# Fitting a nanobody to a Rap1a domain protein

A tryptophan sits in a helix near the target's C-terminus, offering a binder a broad, flat ring to lean on. The target is a Rap1a immunity protein domain-containing protein from the Klebsiella/Raoultella group, and the binder is a 119-residue nanobody. All structures and binding effects here are computed rather than measured, so they may be mistaken.

The target sequence: MLKVMISILLISLPLVSRAEFYNGEELYDYGKSFKNVSKNDIKASTKSDILYSGLFLGYVAANIESFGSAGAQVYCEPNGRLQTYGDVVFMYLSQHPERRVNSAKSLVIEAMQSNYRCTEPPQWLKDEVARGKN

The starting nanobody: QVQLVESGGGLVQPGGSLRLSCAASGFTIGDAQLYWVRQAPGKGPEWLSHMESLIGYTKYTDSVKGRFTISRDNAKNTLYLQMNSLKPDDTAVYYCVAFDVFRGPLNYWGQGTQVTVSS

Predicted complex (target, then binder):
Amino acid sequence: MLKVMISILLISLPLVSRAEFYNGEELYDYGKSFKNVSKNDIKASTKSDILYSGLFLGYVAANIESFGSAGAQVYCEPNGRLQTYGDVVFMYLSQHPERRVNSAKSLVIEAMQSNYRCTEPPQWLKDEVARGKN
Amino acid sequence: QVQLVESGGGLVQPGGSLRLSCAASGFTIGDAQLYWVRQAPGKGPEWLSHMESLIGYTKYTDSVKGRFTISRDNAKNTLYLQMNSLKPDDTAVYYCVAFDVFRGPLNYWGQGTQVTVSS
């Protein structure tokens, strides 16, 4: 009864998970360094703040670029430079501490969706619908 | 393999209700942009409702707002459309559509389920 049930429970646990380097709490911490560097003279910034600001912006850039054309299907008319997207991501993390337990990858998407929310269905959906999906 | 299977369509009288289901396999439904689309006989297709990936924020076209409710059950990997106060103009084939934001450019359609509103 007892040992078989424990073994079954352990086998049922997912052994394979997504390889996530950061959750939202870690990304938020790097984002604080990004904000420190953004506010201050670069000469007054610590080496740690410069490093972690670069890590923060690099992570944001890599995720937005990996979405590529798929990003146009998730959020609409982003109109900023990388620093603007860094600000968008940091603001979202600041405003939603309860969500920081989630993967950093998901939170970059959430921030972009929330700040650049589409008002119309995406063009790909309109095109698919127009073709009649036959 | 990715698959979407709609069910719950049928014949219903005006003023009635139906609940459509869209069972997803091959991807996690919570990671997808999710849509309901319908196509009435002799008319162009019409998107009805959208649920955003992850957070699940919802939007509706004006013709169904207040009558239709999109929802999902992540544990069952299933999307739903609750349709209330049905009208003859709601007669159509109803499709669920999914776009997984993490898997790239693929979008997927179900086979459709017929809804007929007639007295």

Residues are numbered sequentially along each chain, not by an antibody scheme. Each round tests one nanobody mutation against the working design, the best version so far.

## Round 1: glutamine in place of Phe99

Glutamine in place of Phe99, in CDR3, seems not to matter for predicted binding. The phenylalanine rests against the target's Gln73 and Trp124. Glutamine gives up Gln73 but still lies against Trp124 and hydrogen bonds to it. Elsewhere, new packing appears while some polar links disappear, so gains and losses may cancel. Phe99 stays.

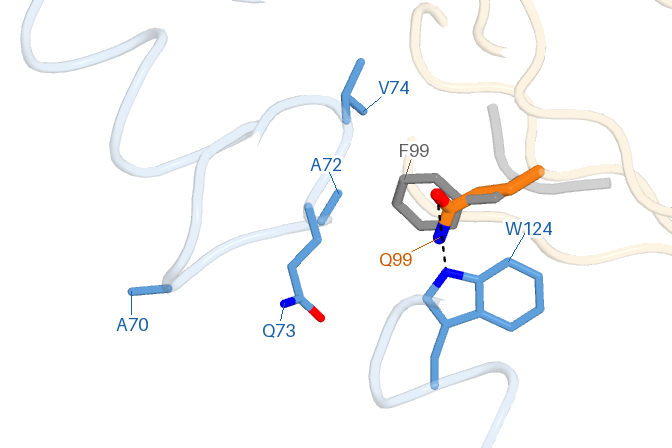
Glutamine in place of Phe99 near the target's Gln73 and Trp124, with the old side chain gray, the new one orange and target residues blue. Throughout, dashed lines are the polar contacts of just the one model drawn; the text goes by what most predictions agree on, which may be fewer bonds.

## Round 2: serine in place of Thr58

Applied to the working design, serine in place of Thr58 is binding-neutral in the model. Neither residue at this CDR2 position keeps steady contact with the target, so removing a methyl group has little to disturb. A hydrogen bond appears between the nanobody's Trp109 and the target's Glu128, without evident benefit. Thr58 stays.

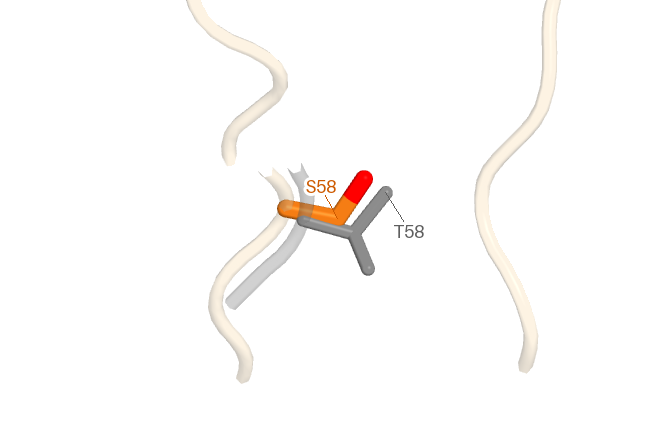
Serine in place of Thr58, with no target residue close enough to draw.

## Round 3: aspartate in place of Tyr57

Aspartate in place of Tyr57 compromises predicted affinity. This CDR2 tyrosine lies against the target's Arg117, and aspartate replaces that packing with a salt bridge. Opposite charges look attractive on paper, but both must shed water to pair up, and the bridge may not repay that cost. The working design keeps Tyr57.

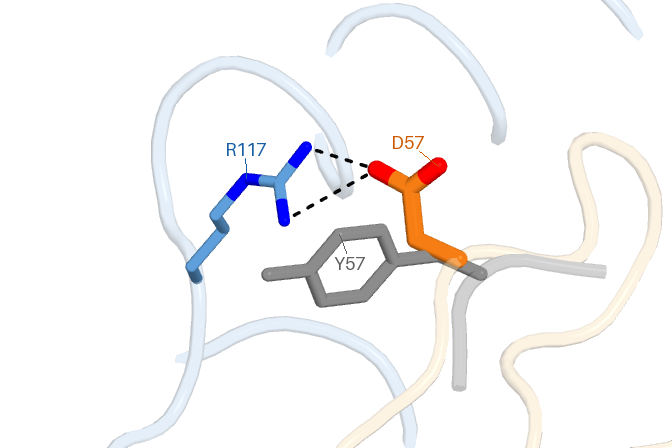
Aspartate in place of Tyr57, beside the target's Arg117.

## Round 4: lysine in place of Tyr35

The computed verdict on lysine in place of Tyr35 is strongly destabilizing for binding. In CDR1, the tyrosine nestles against the target's Pro122, Trp124 and Leu125. With lysine, the model cannot settle on a reliable complex, leaving no new contacts to read. A charge is probably hard to bury against such a greasy patch. The mutation is dropped.

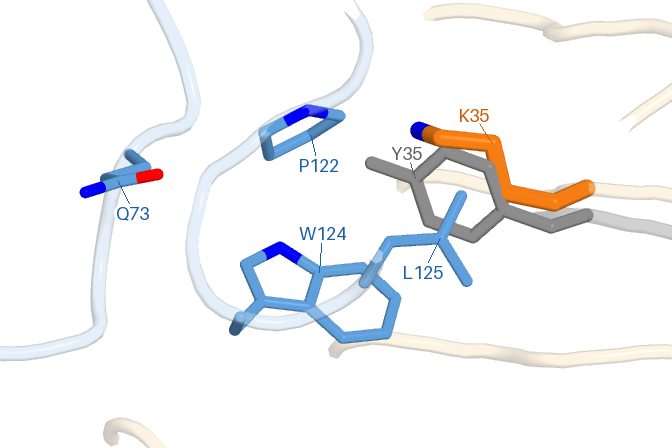
Lysine in place of Tyr35, with the target's Pro122, Trp124 and Leu125.

## Round 5: glutamate in place of Tyr57

Binding-wise, the variant with glutamate in place of Tyr57 is predicted to be about unchanged. Glutamate only grazes the target's Arg117, while the nanobody's Glu52 and Phe102 pick up packing on the target's Gln113 and Ser106. The ring is evidently replaceable, so its loss alone cannot explain the aspartate result. Perhaps the longer acid can stay wetter. Tyr57 remains.

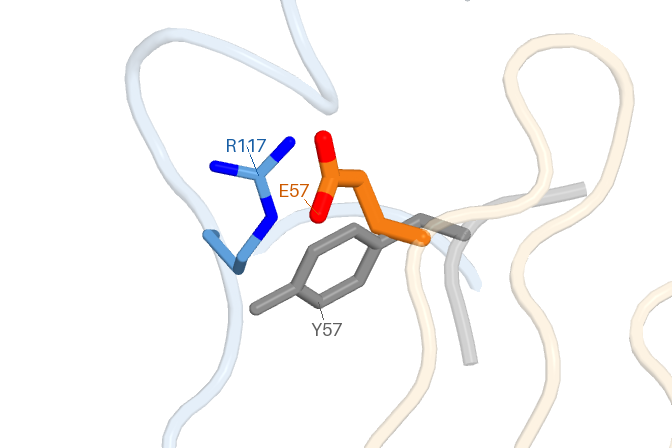
Glutamate in place of Tyr57, near the target's Arg117.

## Round 6: glutamate in place of Gln33

Glutamate in place of Gln33 seems to help predicted binding. This CDR1 mutation adds a negative charge with little change of shape, and both side chains hydrogen bond to the target's Gln113. Nearby, the nanobody's Glu52 and Ile55 gain packing on the target's Gln113 and Arg99, while its Ser53 loses hydrogen bonds to Gln113. These mixed changes don't clearly explain the gain. Glu33 joins the working design.

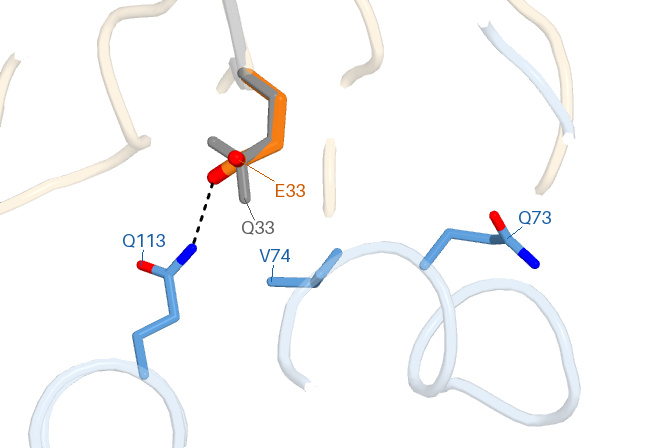
Glutamate in place of Gln33, with the target's Gln73, Val74 and Gln113.

## Round 7: valine in place of Tyr35

Applied to the working design, valine in place of Tyr35 favors binding in the model. Where tyrosine reaches the target's Pro122, Trp124 and Leu125, valine touches only Leu125, and the nanobody shifts its seat. Its Glu33 leaves the target's Gln113 for Trp124, and its Glu52 stops packing on Gln113 and Arg117. Meanwhile, its Trp47 and His50 gain contact with the target's Val129 and Pro121.

A smaller side chain that, unlike lysine, remains nonpolar may let the surrounding surfaces fit better. Val35 is carried forward.

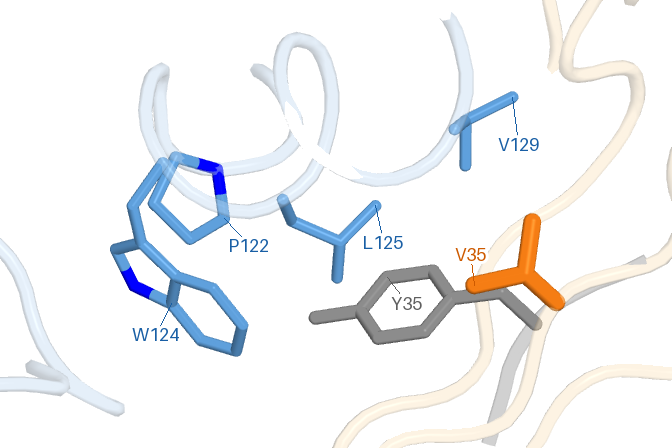
Valine in place of Tyr35, with the target's Pro122, Trp124, Leu125 and Val129.

## Round 8: arginine in place of Gly30

Arginine in place of Gly30 boosts predicted affinity. Glycine at this CDR1 position has no lasting contact with the target, whereas arginine reaches out to form a salt bridge with its Glu110. It also comes close to the target's Arg99, a like charge, but the attraction appears to outweigh the repulsion. The working design takes on Arg30.

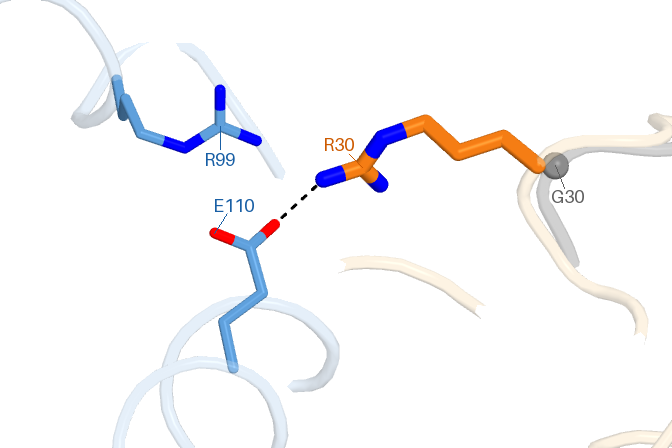
Arginine in place of Gly30, near the target's Arg99 and Glu110.

## Round 9: glutamate in place of Asp31

For glutamate in place of Asp31, the computed verdict is neutral. The CDR1 aspartate just brushes the target's Arg18, and glutamate finds no steady partner. Lengthening an acid on the fringe of the interface apparently gains and loses little. Asp31 stays.

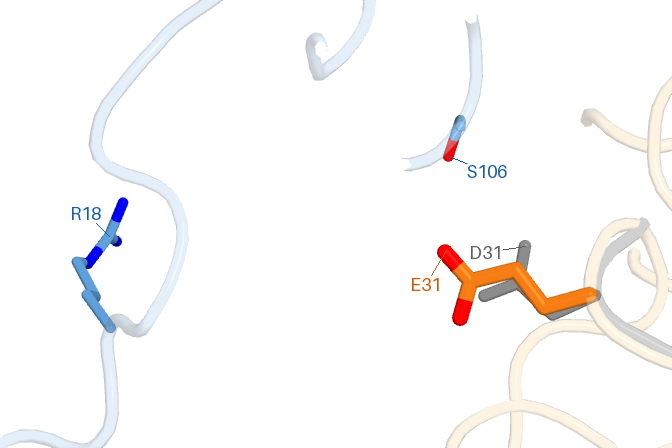
Glutamate in place of Asp31, with the target's Arg18 and Ser106.

## Round 10: threonine in place of Glu52

Binding-wise, the variant with threonine in place of Glu52 is predicted to be impaired. By now this CDR2 glutamate only skims the target's Val74, Gln113 and Cys118, and threonine skims Gln113 alone. The nanobody's Lys59 loses packing on the target's Cys118 and Glu120, though it gains a hydrogen bond to the backbone of Thr119, and its Ile55 picks up the target's Glu110. The cost may be indirect, through the arrangement of CDR2. Glu52 is retained.

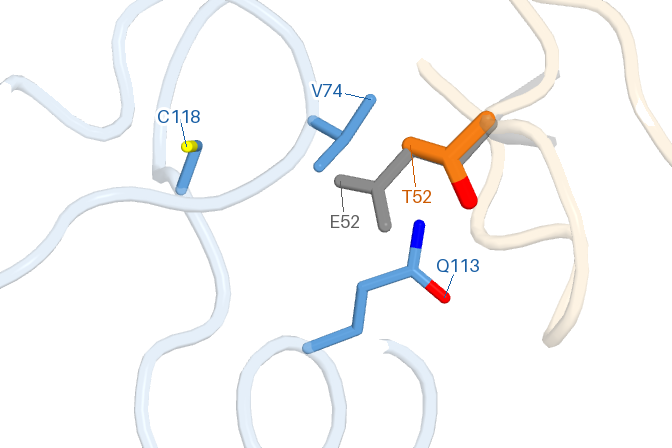
Threonine in place of Glu52, near the target's Val74, Gln113 and Cys118.

## Round 11: threonine in place of Ile55

Threonine in place of Ile55 seems to hurt predicted binding badly. In CDR2, isoleucine covers the target's Gln113 and Ser114 and makes a backbone hydrogen bond to Gln113. Threonine keeps only the packing on Gln113. The nanobody's Glu33, Tyr57 and Lys59 also lose packing, and the return of polar links from its Glu33 and Glu52 doesn't compensate. Isoleucine's nonpolar bulk probably helps seat the loop, and it stays.

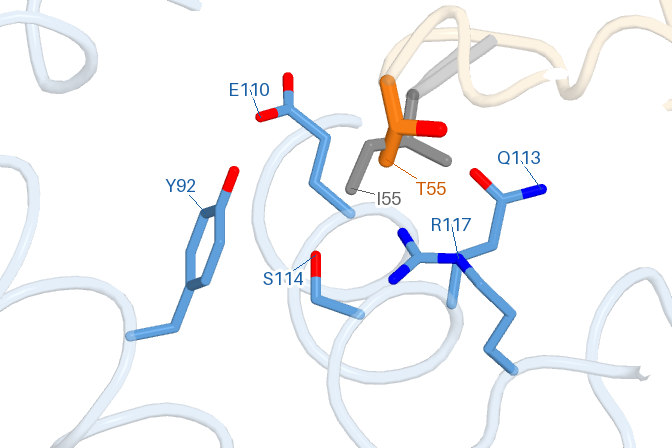
Threonine in place of Ile55, with the target's Glu110, Gln113, Ser114 and Arg117.

## Round 12: isoleucine in place of Val101

Applied to the working design, isoleucine in place of Val101 is expected to be binding-neutral. This CDR3 valine touches the target's Phe67 and Ala72. Isoleucine keeps only Phe67, while the nanobody's Ser53 regains a hydrogen bond to the target's Gln113. Either branched, nonpolar residue seems to serve, so Val101 remains.

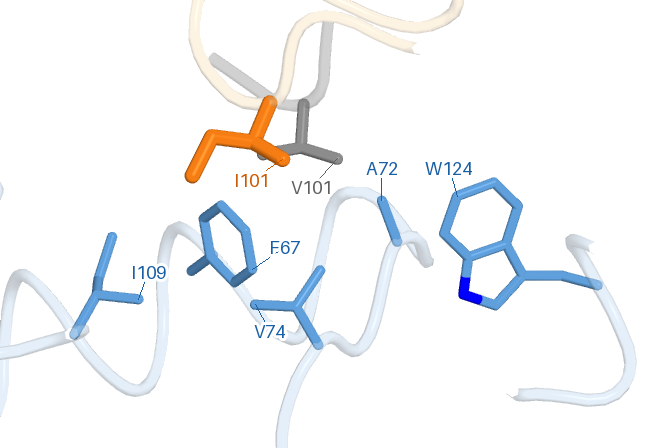
Isoleucine in place of Val101, near the target's Phe67 and Ala72.

## Round 13: leucine in place of Glu52

Leucine in place of Glu52 severely compromises predicted affinity. No trustworthy docking emerges, and glutamate's faint contacts with the target's Val74, Gln113 and Cys118 don't account for so large an effect. Both threonine and leucine remove the negative charge, which hints that it matters here, although shape could too. Glu52 stays.

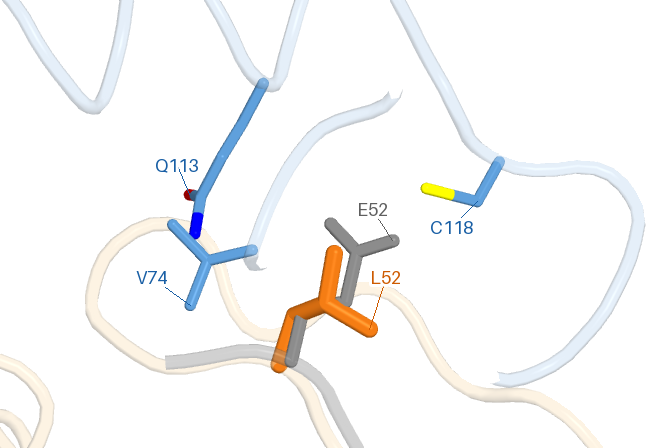
Leucine in place of Glu52, with the target's Val74, Gln113 and Cys118.

## Round 14: threonine in place of Leu54

The model's verdict on threonine in place of Leu54 is destabilizing for binding. From CDR2, leucine spans Ser106, Ile109 and Glu110 along a target helix. The shorter, more polar threonine reaches only Glu110, and uncovering the nonpolar Ile109 is a likely source of the loss. The working design keeps Leu54.

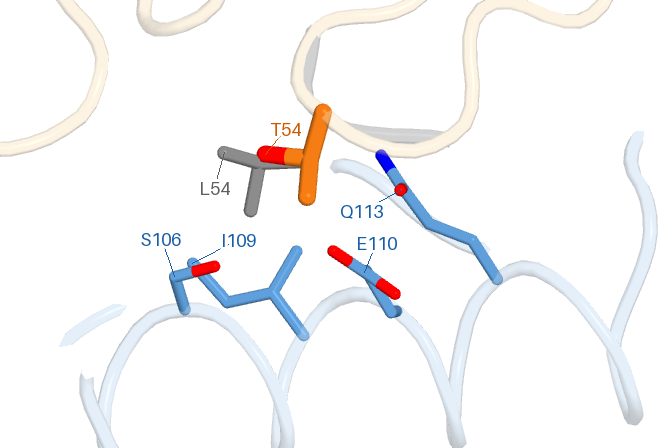
Threonine in place of Leu54, beside the target's Ser106, Ile109 and Glu110.

## Round 15: phenylalanine in place of Pro105

Binding-wise, the variant with phenylalanine in place of Pro105 is predicted to be improved. The CDR3 proline hardly reaches the target's Ala70, but phenylalanine settles among its Phe67, Ala72, Val74 and Trp124. The nanobody's Phe102 also gains packing on the target's Ser106 and Ile109, while its Ile55, Val101 and Asn107 give up some contact. Filling an underused hydrophobic patch with an aromatic ring plausibly drives the gain. Phe105 is carried forward.

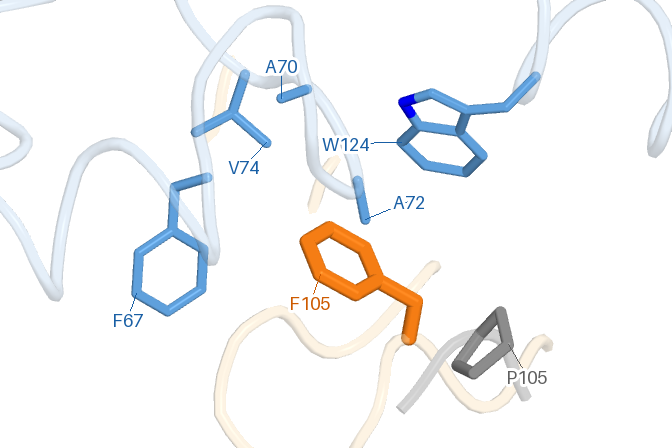
Phenylalanine in place of Pro105, among the target's Phe67, Ala72, Val74 and Trp124.

## Round 16: serine in place of Arg30

Serine in place of Arg30 seems to hurt predicted binding. It removes the close approach to the target's Arg99, but also the salt bridge to its Glu110, and makes no steady contact of its own. The nanobody's Trp47, Phe102 and Phe105 lose some packing too. Like glycine, serine is probably too short to engage the target from here. Arg30 stays.

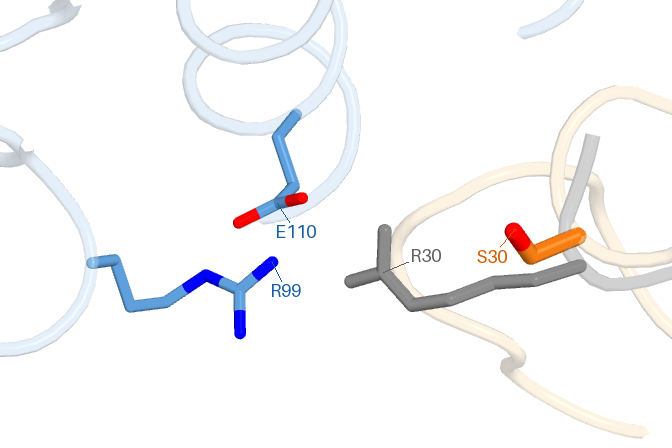
Serine in place of Arg30, with the target's Arg99 and Glu110.

## The resulting design

The best design comes from round 15 and carries Arg30, Glu33, Val35 and Phe105. It is predicted to bind far better than the starting nanobody, with a confidently modelled interface.

Its sequence: QVQLVESGGGLVQPGGSLRLSCAASGFTIRDAELVWVRQAPGKGPEWLSHMESLIGYTKYTDSVKGRFTISRDNAKNTLYLQMNSLKPDDTAVYYCVAFDVFRGFLNYWGQGTQVTVSS

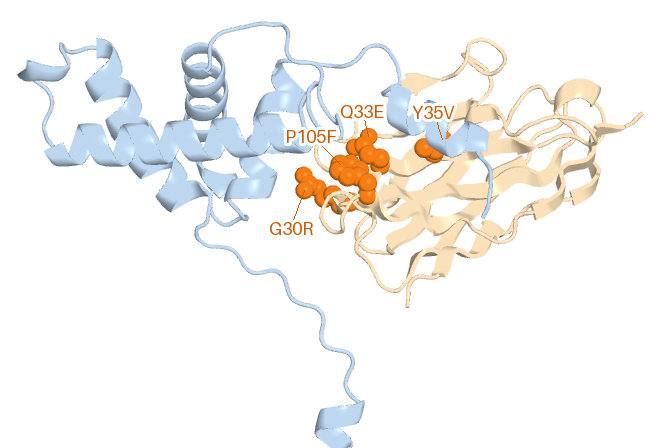
The whole final complex, with the target pale blue, the nanobody pale orange and the side chains that differ from the start as orange spheres.

## What this target wants

The predictions favor nonpolar cover around the target's Trp124: an aromatic ring at nanobody position 105, reaching Phe67, Ala72 and Val74 as well, and a small hydrophobic residue at 35 against Leu125. Positions 99 and 101 contribute packing but tolerate the substitutions tried. Along the target helix from Ser106 to Ser114, the model prefers the nanobody's bulky aliphatic Leu54 and Ile55.

Charge is favored selectively, with arginine at nanobody position 30 pairing with the target's Glu110, and glutamate at 33 and 52 for less obvious reasons. The predictions argue against lysine at 35, threonine at 54 or 55, threonine or leucine at 52, and a short side chain at 30. They also disfavor aspartate at 57, even though it forms a salt bridge with the target's Arg117.